User: The target is the BRCT domain of the Pescadillo homolog from Laccaria bicolor: LSTSLFSPYTFFLSREVSRPIFEFMVRSFGGKIGWSASFGSGSPFEETDETITHVIIDRPLVGREESPSQRELRLRRKYVQPQWIVDCINSGKILLEGPYGQ

The starting design is an 85-residue minibinder: SYEEALKELEEYTEEAIKLVMERAPTEEMYKLRDAWLNAFSSISNLKYKKNLFRHFAESAIEIIREKGLDSDLIGVLRYLKEQVQ

This is the structural model for those sequences.
């Protein structure tokens, strides 16, 4: 009876998101999750990791300058509000990311 | 019924919280309890509430092992986890 809802996905938490709650939820459903070292120790990977599929943000990404490599990583990833995680779990399926922001 | 299954899950939940707070009250355990309680309150799907509890029990066992705490509590937590199917 294992639940692997998030097993294909690797999440990166932004600083604004409650790490303990969302780390617990993501890991409970088979996902990988990390965070910036400045946010806390113990992250299994850095923001530059190419395997990151979703970045969890509560606020818009505005005003940041990007290198070409940073832009390439950003274009590969889905940026979603934390509510997307909650709603996926409650529905038992992966919901479309678009309605949950960018 | 849903109500009966939820009540049963809540009873196992209360017992597990009581045990870990009495017998393994570490900073890591308080953080785990708080994270799990918030996740549990946010999730309405009973199957997935059960999964959250099982993950809580497994995580609590790991804390107890890492801290060299009351190993008899590990056995009780495994029992409670197995009751939630």
């Amino acid at each position: 009876l294992s639940t692997s809802l998030f097993s294909p996905y690797t999440f990166f938490l932004s600083r604004e998101v409650s790490r303990p709650i969302f780390e617990f939820m993501v890991r409970s459903f088979g996902g990988k999750i990390g965070w910036s070292a400045s946010f806390g120790s113990g992250s299994p990977f850095e923001e530059t990791d190419e395997t990151i599929t979703h970045v969890i943000i509560d606020r818009p990404l505005v005003g940041r300058e990007e290198s070409p490599s940073q832009r390439e990583l950003r274009l590969r990833r889905k940026y979603v509000q934390p509510q997307w995680i909650v709603d996926c779990i409650n529905s038992g399926k992966i919901l479309l990311e678009g309605p949950y922001g960018q | 019924s849903y109500e009966e299954a939820l009540k049963e899950l809540e009873e196992y939940t209360e017992e597990a919280i009581k045990l870990v707070m009495e017998r393994a009250p570490t900073e890591e355990m308080y953080k785990l309890r708080d994270a799990w309680l918030n996740a549990f309150s946010s999730i309405s799907n009973l199957k997935y509430k059960k999964n959250l509890f099982r993950h809580f029990a497994e995580s609590a066992i790991e804390i107890i092992r890492e801290k060299g705490l009351d190993s008899d509590l590990i056995g009780v937590l495994r029992y409670l986890k197995e009751q939630v199917q």

What site does it cover?

Expert: A largely hydrophobic, helical patch that includes target Ile21, Phe24, Met25, Phe29 and Ile89, with Ser28 and Asn90 offering hydrogen bonds. The binder meets it with helices 2 and 3 and the loop between them. All structures and outcomes here are computed predictions, not measurements. Each design is built from and compared with the best so far, called the reference.

User: Tell me whether L32F leaves binding better or worse than the reference.

Expert: Worse, by prediction. Binder Leu32 in helix 2 rests against target Phe24. A rigid ring may fit poorly there, but the variant has no reliable pose to show it.

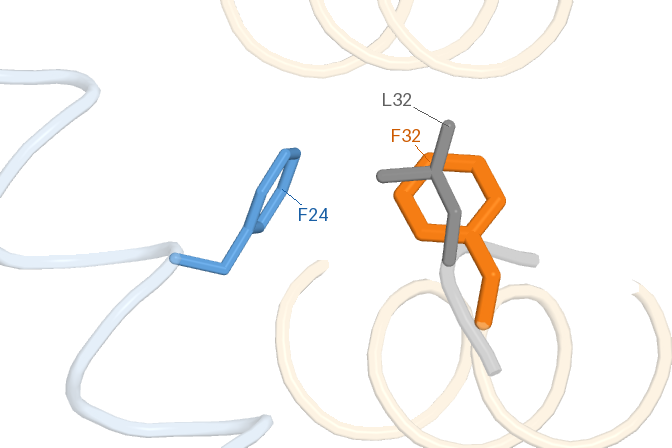
L32F beside target Phe24, with the old side chain gray, the new one orange and the target blue. These views use one predicted model apiece and draw its polar contacts as dashes; the discussion ignores those that don't recur across predictions.

User: Assume F56L is introduced. Is binding predicted to drop?

Expert: Yes, it is. Binder Phe56 in helix 3 only grazes target Phe24, and the variant's placement is uncertain, so the contacts do not explain the loss.

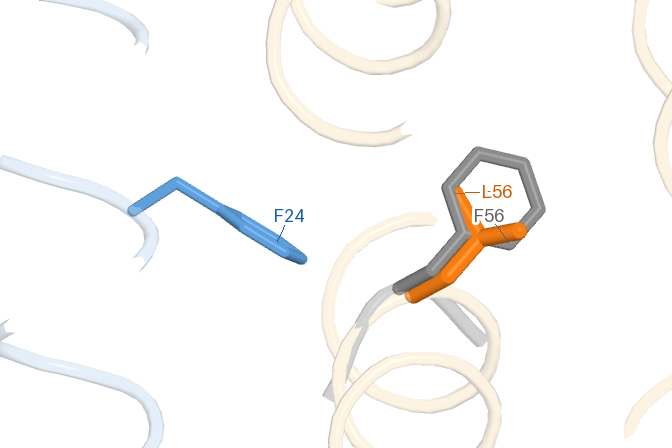
F56L with target Phe24.

User: Is this a worse binder after I43A?

Expert: Yes, it is expected to bind worse. Ile43 in the binder's loop lies against target Ile89 and Asn90. No dependable pose emerges, but alanine is probably too short to fill that space.

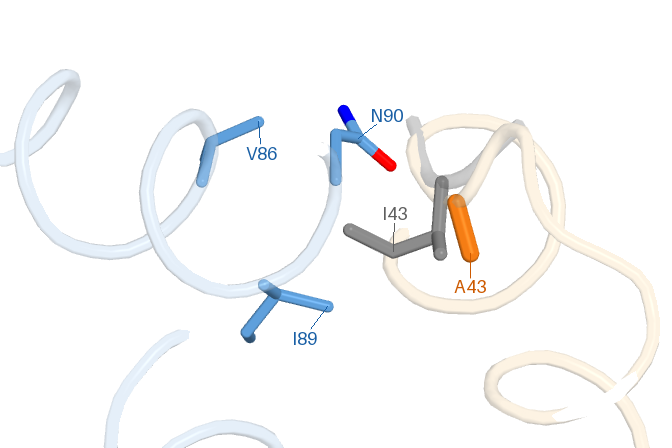
I43A with target Val86, Ile89 and Asn90.

User: Is F56I bad news for binding?

Expert: Yes, the prediction is worse, with no trustworthy pose. Since neither aliphatic replacement matches binder Phe56, which scarcely reaches the target, its ring may support the binder's own fold.

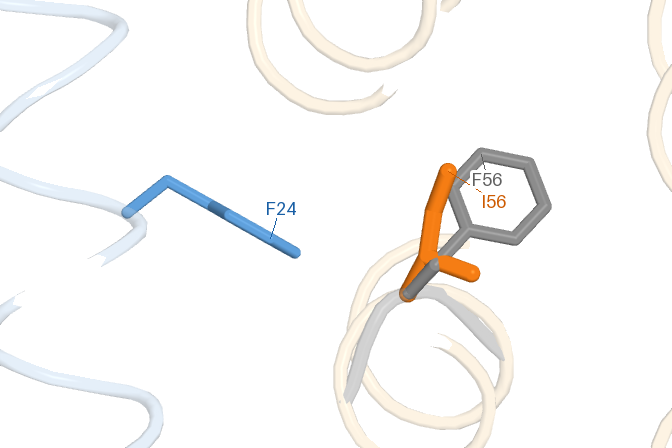
F56I laid onto the reference pose, with target Phe24.

User: Do A39M and I43E together leave binding better or worse?

Expert: Worse, as modelled. Binder Ala39 in helix 2 sits against target Phe24 and Met25. Methionine might crowd them, while glutamate brings charge near target Ile89. The pose is unresolved, and neither substitution can be blamed alone.

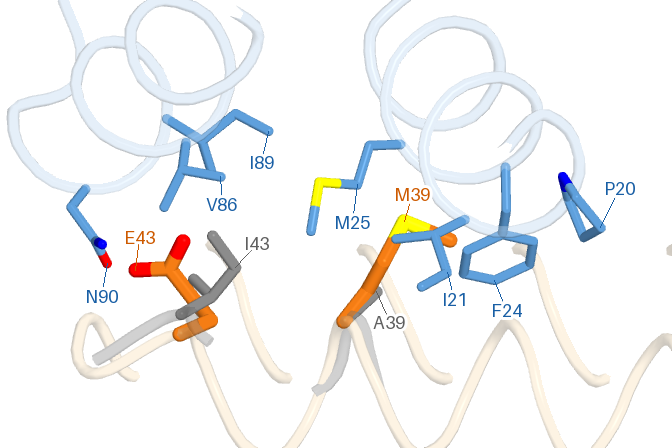
A39M and I43E laid onto the reference pose, with target residues including Phe24, Met25, Ile89 and Asn90.

User: Suppose A39R and R54Y are introduced. Is binding predicted to drop?

Expert: Yes, it is predicted to fall. Binder Arg54 in helix 3 makes no steady target contact, so suspicion falls on the long, charged arginine replacing Ala39. With two substitutions and no clear pose, that remains a guess.

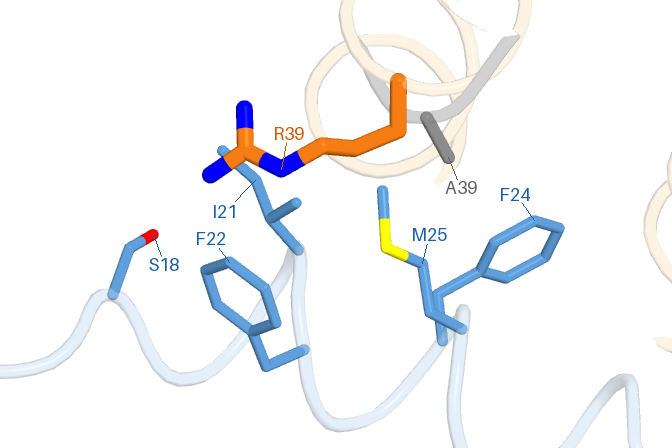
A39R laid onto the reference pose, with target residues including Ile21, Phe24 and Met25.

User: Is the design with N51L a worse binder than the reference?

Expert: No, predicted binding is about the same. Binder Asn51 in helix 3 hydrogen-bonds to the backbone of target Ser28 and touches Phe29. Leucine trades both for contact with target Ser2, apparently an even exchange. The starting design remains the reference.

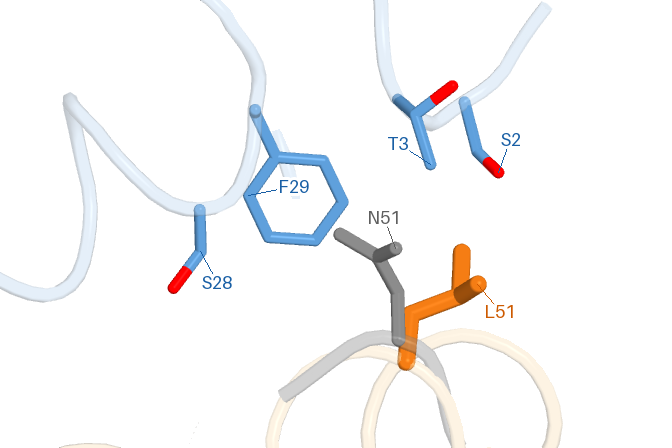
N51L with target Ser2, Thr3, Ser28 and Phe29.

User: Are S42Y and N51I together bad news?

Expert: No, good news: predicted binding improves, and both enter the reference. Binder Tyr42 in helix 2 keeps serine's backbone hydrogen bond to target Asn90 and adds packing against Ile21, Met25 and Val86. Binder Ile51 gives up the bond to target Ser28, keeps Phe29 and reaches Ser2 and Thr3. Binder Ile43 loses touch with target Asn90. Broader packing probably helps, though the credit cannot be divided.

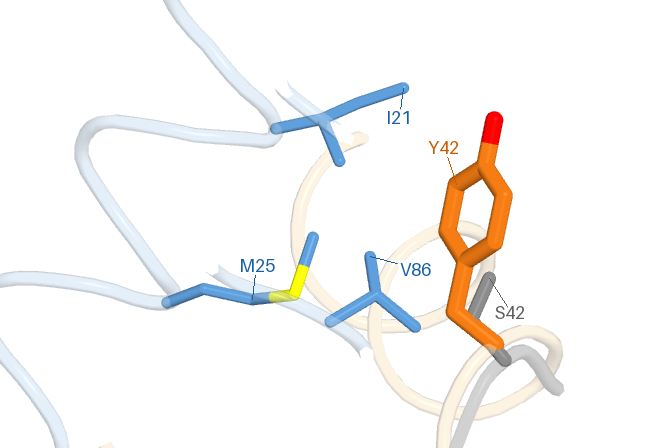
S42Y with target Ile21, Met25 and Val86.

User: Tell me whether Y42H with I51L makes binding better or worse.

Expert: Worse, the prediction says. Histidine is smaller than tyrosine, and leucine branches differently from isoleucine, so either could disturb the packing just gained. No reliable pose settles which.

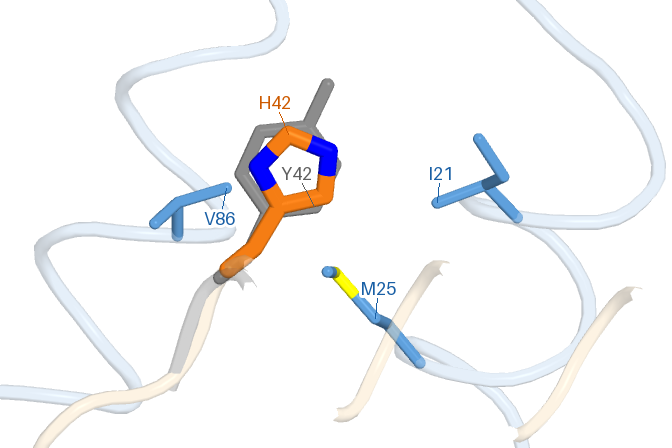
Y42H with target Ile21, Met25 and Val86.

User: Assume L32P is introduced. Is binding expected to drop?

Expert: Yes, sharply, and the binder cannot be placed with confidence. Proline removes the leucine that meets target Phe24 and, lacking a backbone NH, probably disrupts helix 2.

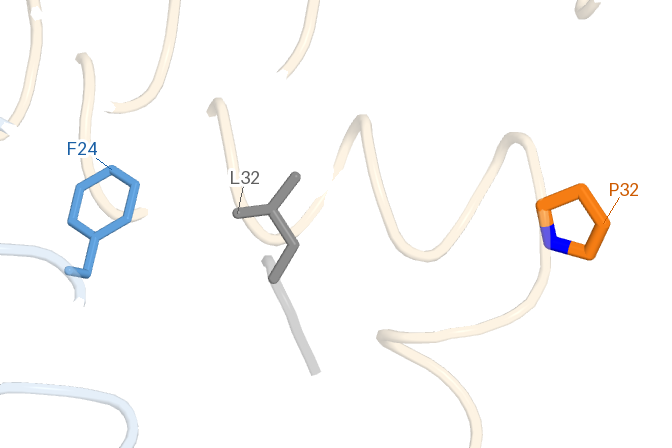
L32P laid onto the reference pose, with target Phe24.

User: Is this a worse binder after W36F?

Expert: No, it is predicted to bind far better and becomes the reference. Binder Phe36 in helix 2 meets target Phe24, as tryptophan does. Binder Ala35 now reaches that ring too, and binder Ile43 regains target Asn90. The smaller side chain may let the helix settle more snugly.

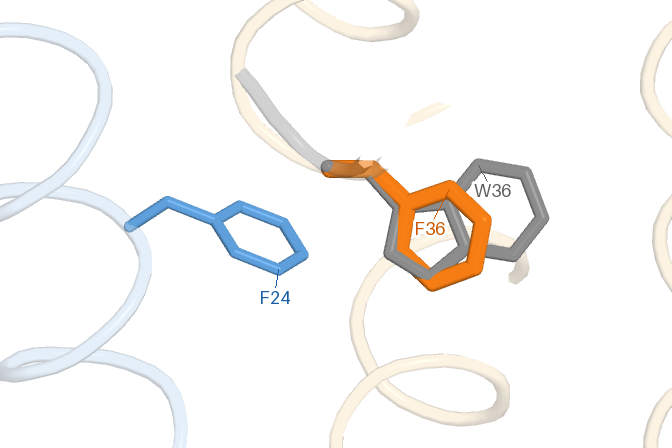
W36F with target Phe24.

User: Is I43N bad news for binding?

Expert: Yes, computed binding is far worse. Where isoleucine packs against target Ile89 and Asn90, asparagine merely brushes them, along with Met25 and Val86. Binder Ser44 also loses a hydrogen bond to target Asn90, suggesting that hydrophobic bulk holds the loop in place.

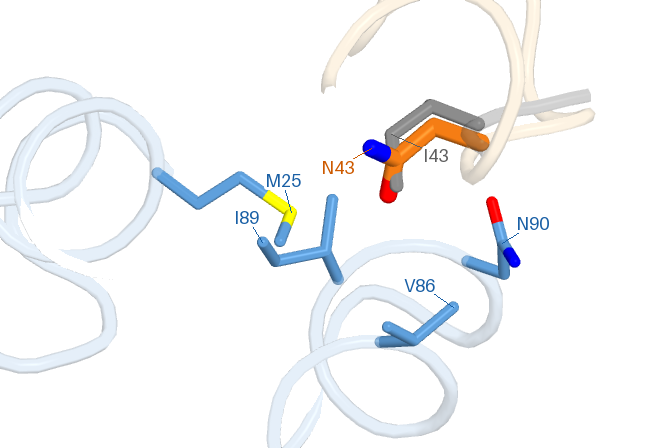
I43N with target Met25, Val86, Ile89 and Asn90.

User: Do I43L and L52Y leave binding better or worse?

Expert: Far worse, by prediction, with no credible pose. Binder Leu52 in helix 3 nestles against target Phe24 and Phe29, where tyrosine may be too large or polar. The altered branching at binder position 43 could also contribute.

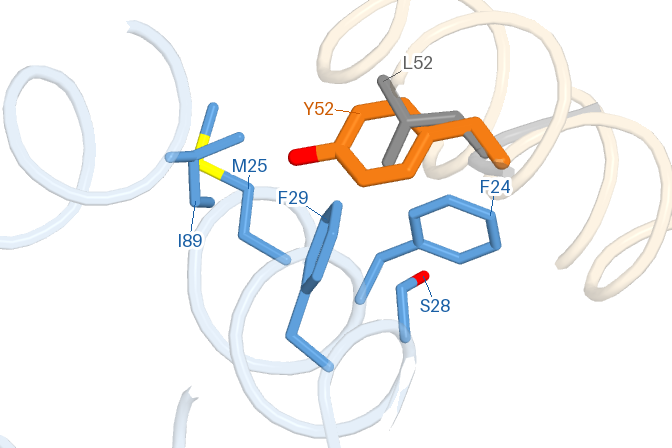
L52Y with target Phe24, Met25, Ser28, Phe29 and Ile89.

User: Suppose Y48A is introduced. Is binding predicted to drop?

Expert: No, it is predicted to rise greatly, making this the reference. Binder Tyr48 in helix 3 touches target Ser2, Phe29, Ile89, Asn90 and Gly92, while alanine keeps only Phe29. However, binder Asn45 now packs against target Asn90 and hydrogen-bonds to its backbone. Despite its many contacts, the ring may hold the loop away.

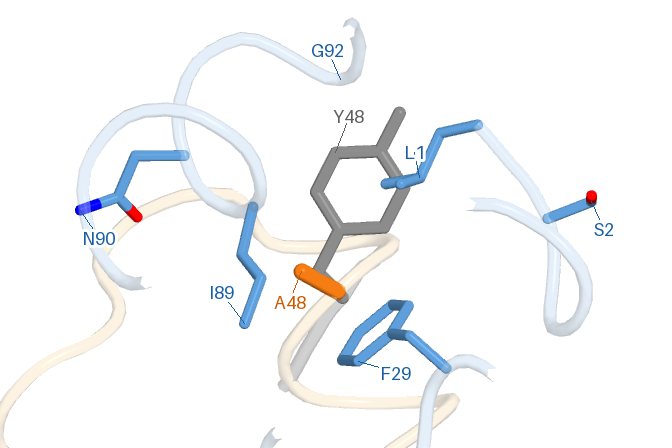
Y48A with target residues including Phe29, Ile89 and Asn90.

User: Is this a worse binder after A48W?

Expert: Yes, it is modelled as far worse. Tryptophan recovers tyrosine's contacts and adds a hydrogen bond to the backbone of target Ile89. Yet binder Asn45 loses its new contacts with target Asn90, and binder Ile43 loses one with target Val86. Bulk here again seems to cost the loop its fit.

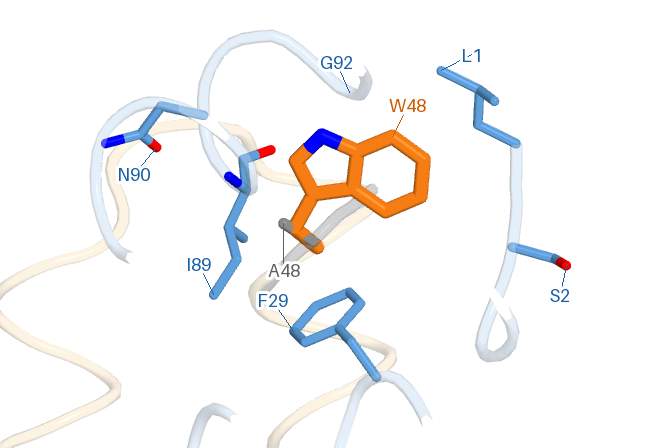
A48W with target residues including Phe29, Ile89 and Asn90.

User: Is Y42Q bad news?

Expert: No, neither good nor bad: predicted binding stays about level, and the reference keeps tyrosine. Glutamine retains target Met25 and the backbone bond to Asn90 but drops Ile21 and Val86. Binder Phe56 gains contact with target Phe24, while binder His55 loses a hydrogen bond to target Ser28. The tyrosine ring appears dispensable.

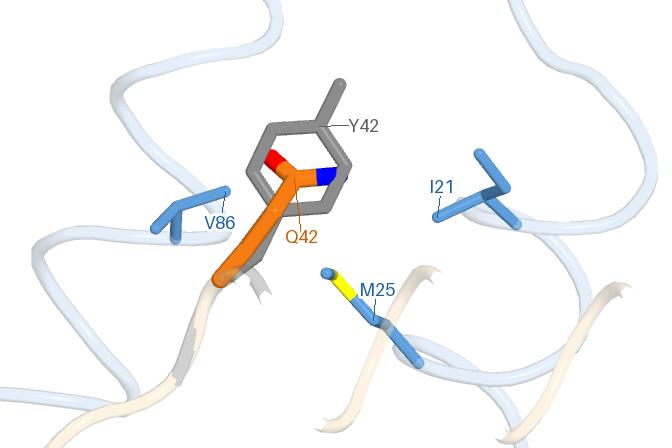
Y42Q with target Ile21, Met25 and Val86.

User: Which design is best overall?

Expert: The one carrying W36F, S42Y, Y48A and N51I, which has a confidently modelled interface and is predicted to bind far better than the start: SYEEALKELEEYTEEAIKLVMERAPTEEMYKLRDAFLNAFSYISNLKAKKILFRHFAESAIEIIREKGLDSDLIGVLRYLKEQVQ

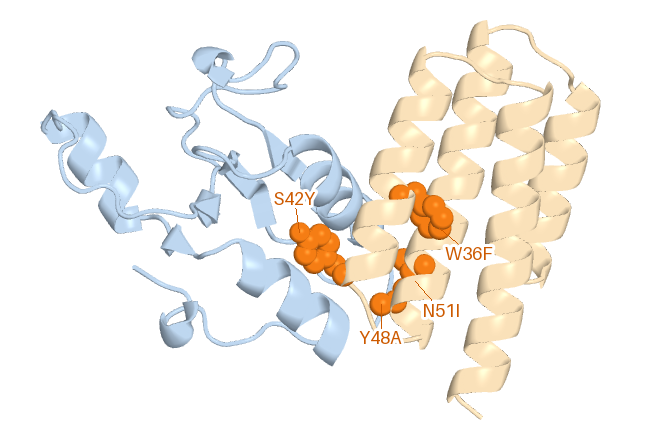
The final complex, with the target pale blue, the binder pale orange and side chains that differ from the start as orange spheres.

User: What does this target want from a binder?

Expert: The predictions favor closely fitted hydrophobic side chains around target Phe24, Met25 and Phe29, supplied by binder Leu32, Ala35, Phe36, Ala39 and Leu52. They also favor a loop seated on target Asn90, with binder Ile43 packing, Ser44 and Asn45 hydrogen-bonding, and a small Ala48 apparently leaving room. Binder Tyr42 and Ile51 help as a pair, though glutamine serves about equally at 42.

On the binder, they disfavor large rings at 48, tryptophan at 36, proline or phenylalanine at 32, small or polar residues at 43, and leucine or isoleucine in place of Phe56. Larger residues at 39 and 52 look risky, though they appear only in paired substitutions. Overall, fit seems to matter more than how much any one side chain touches.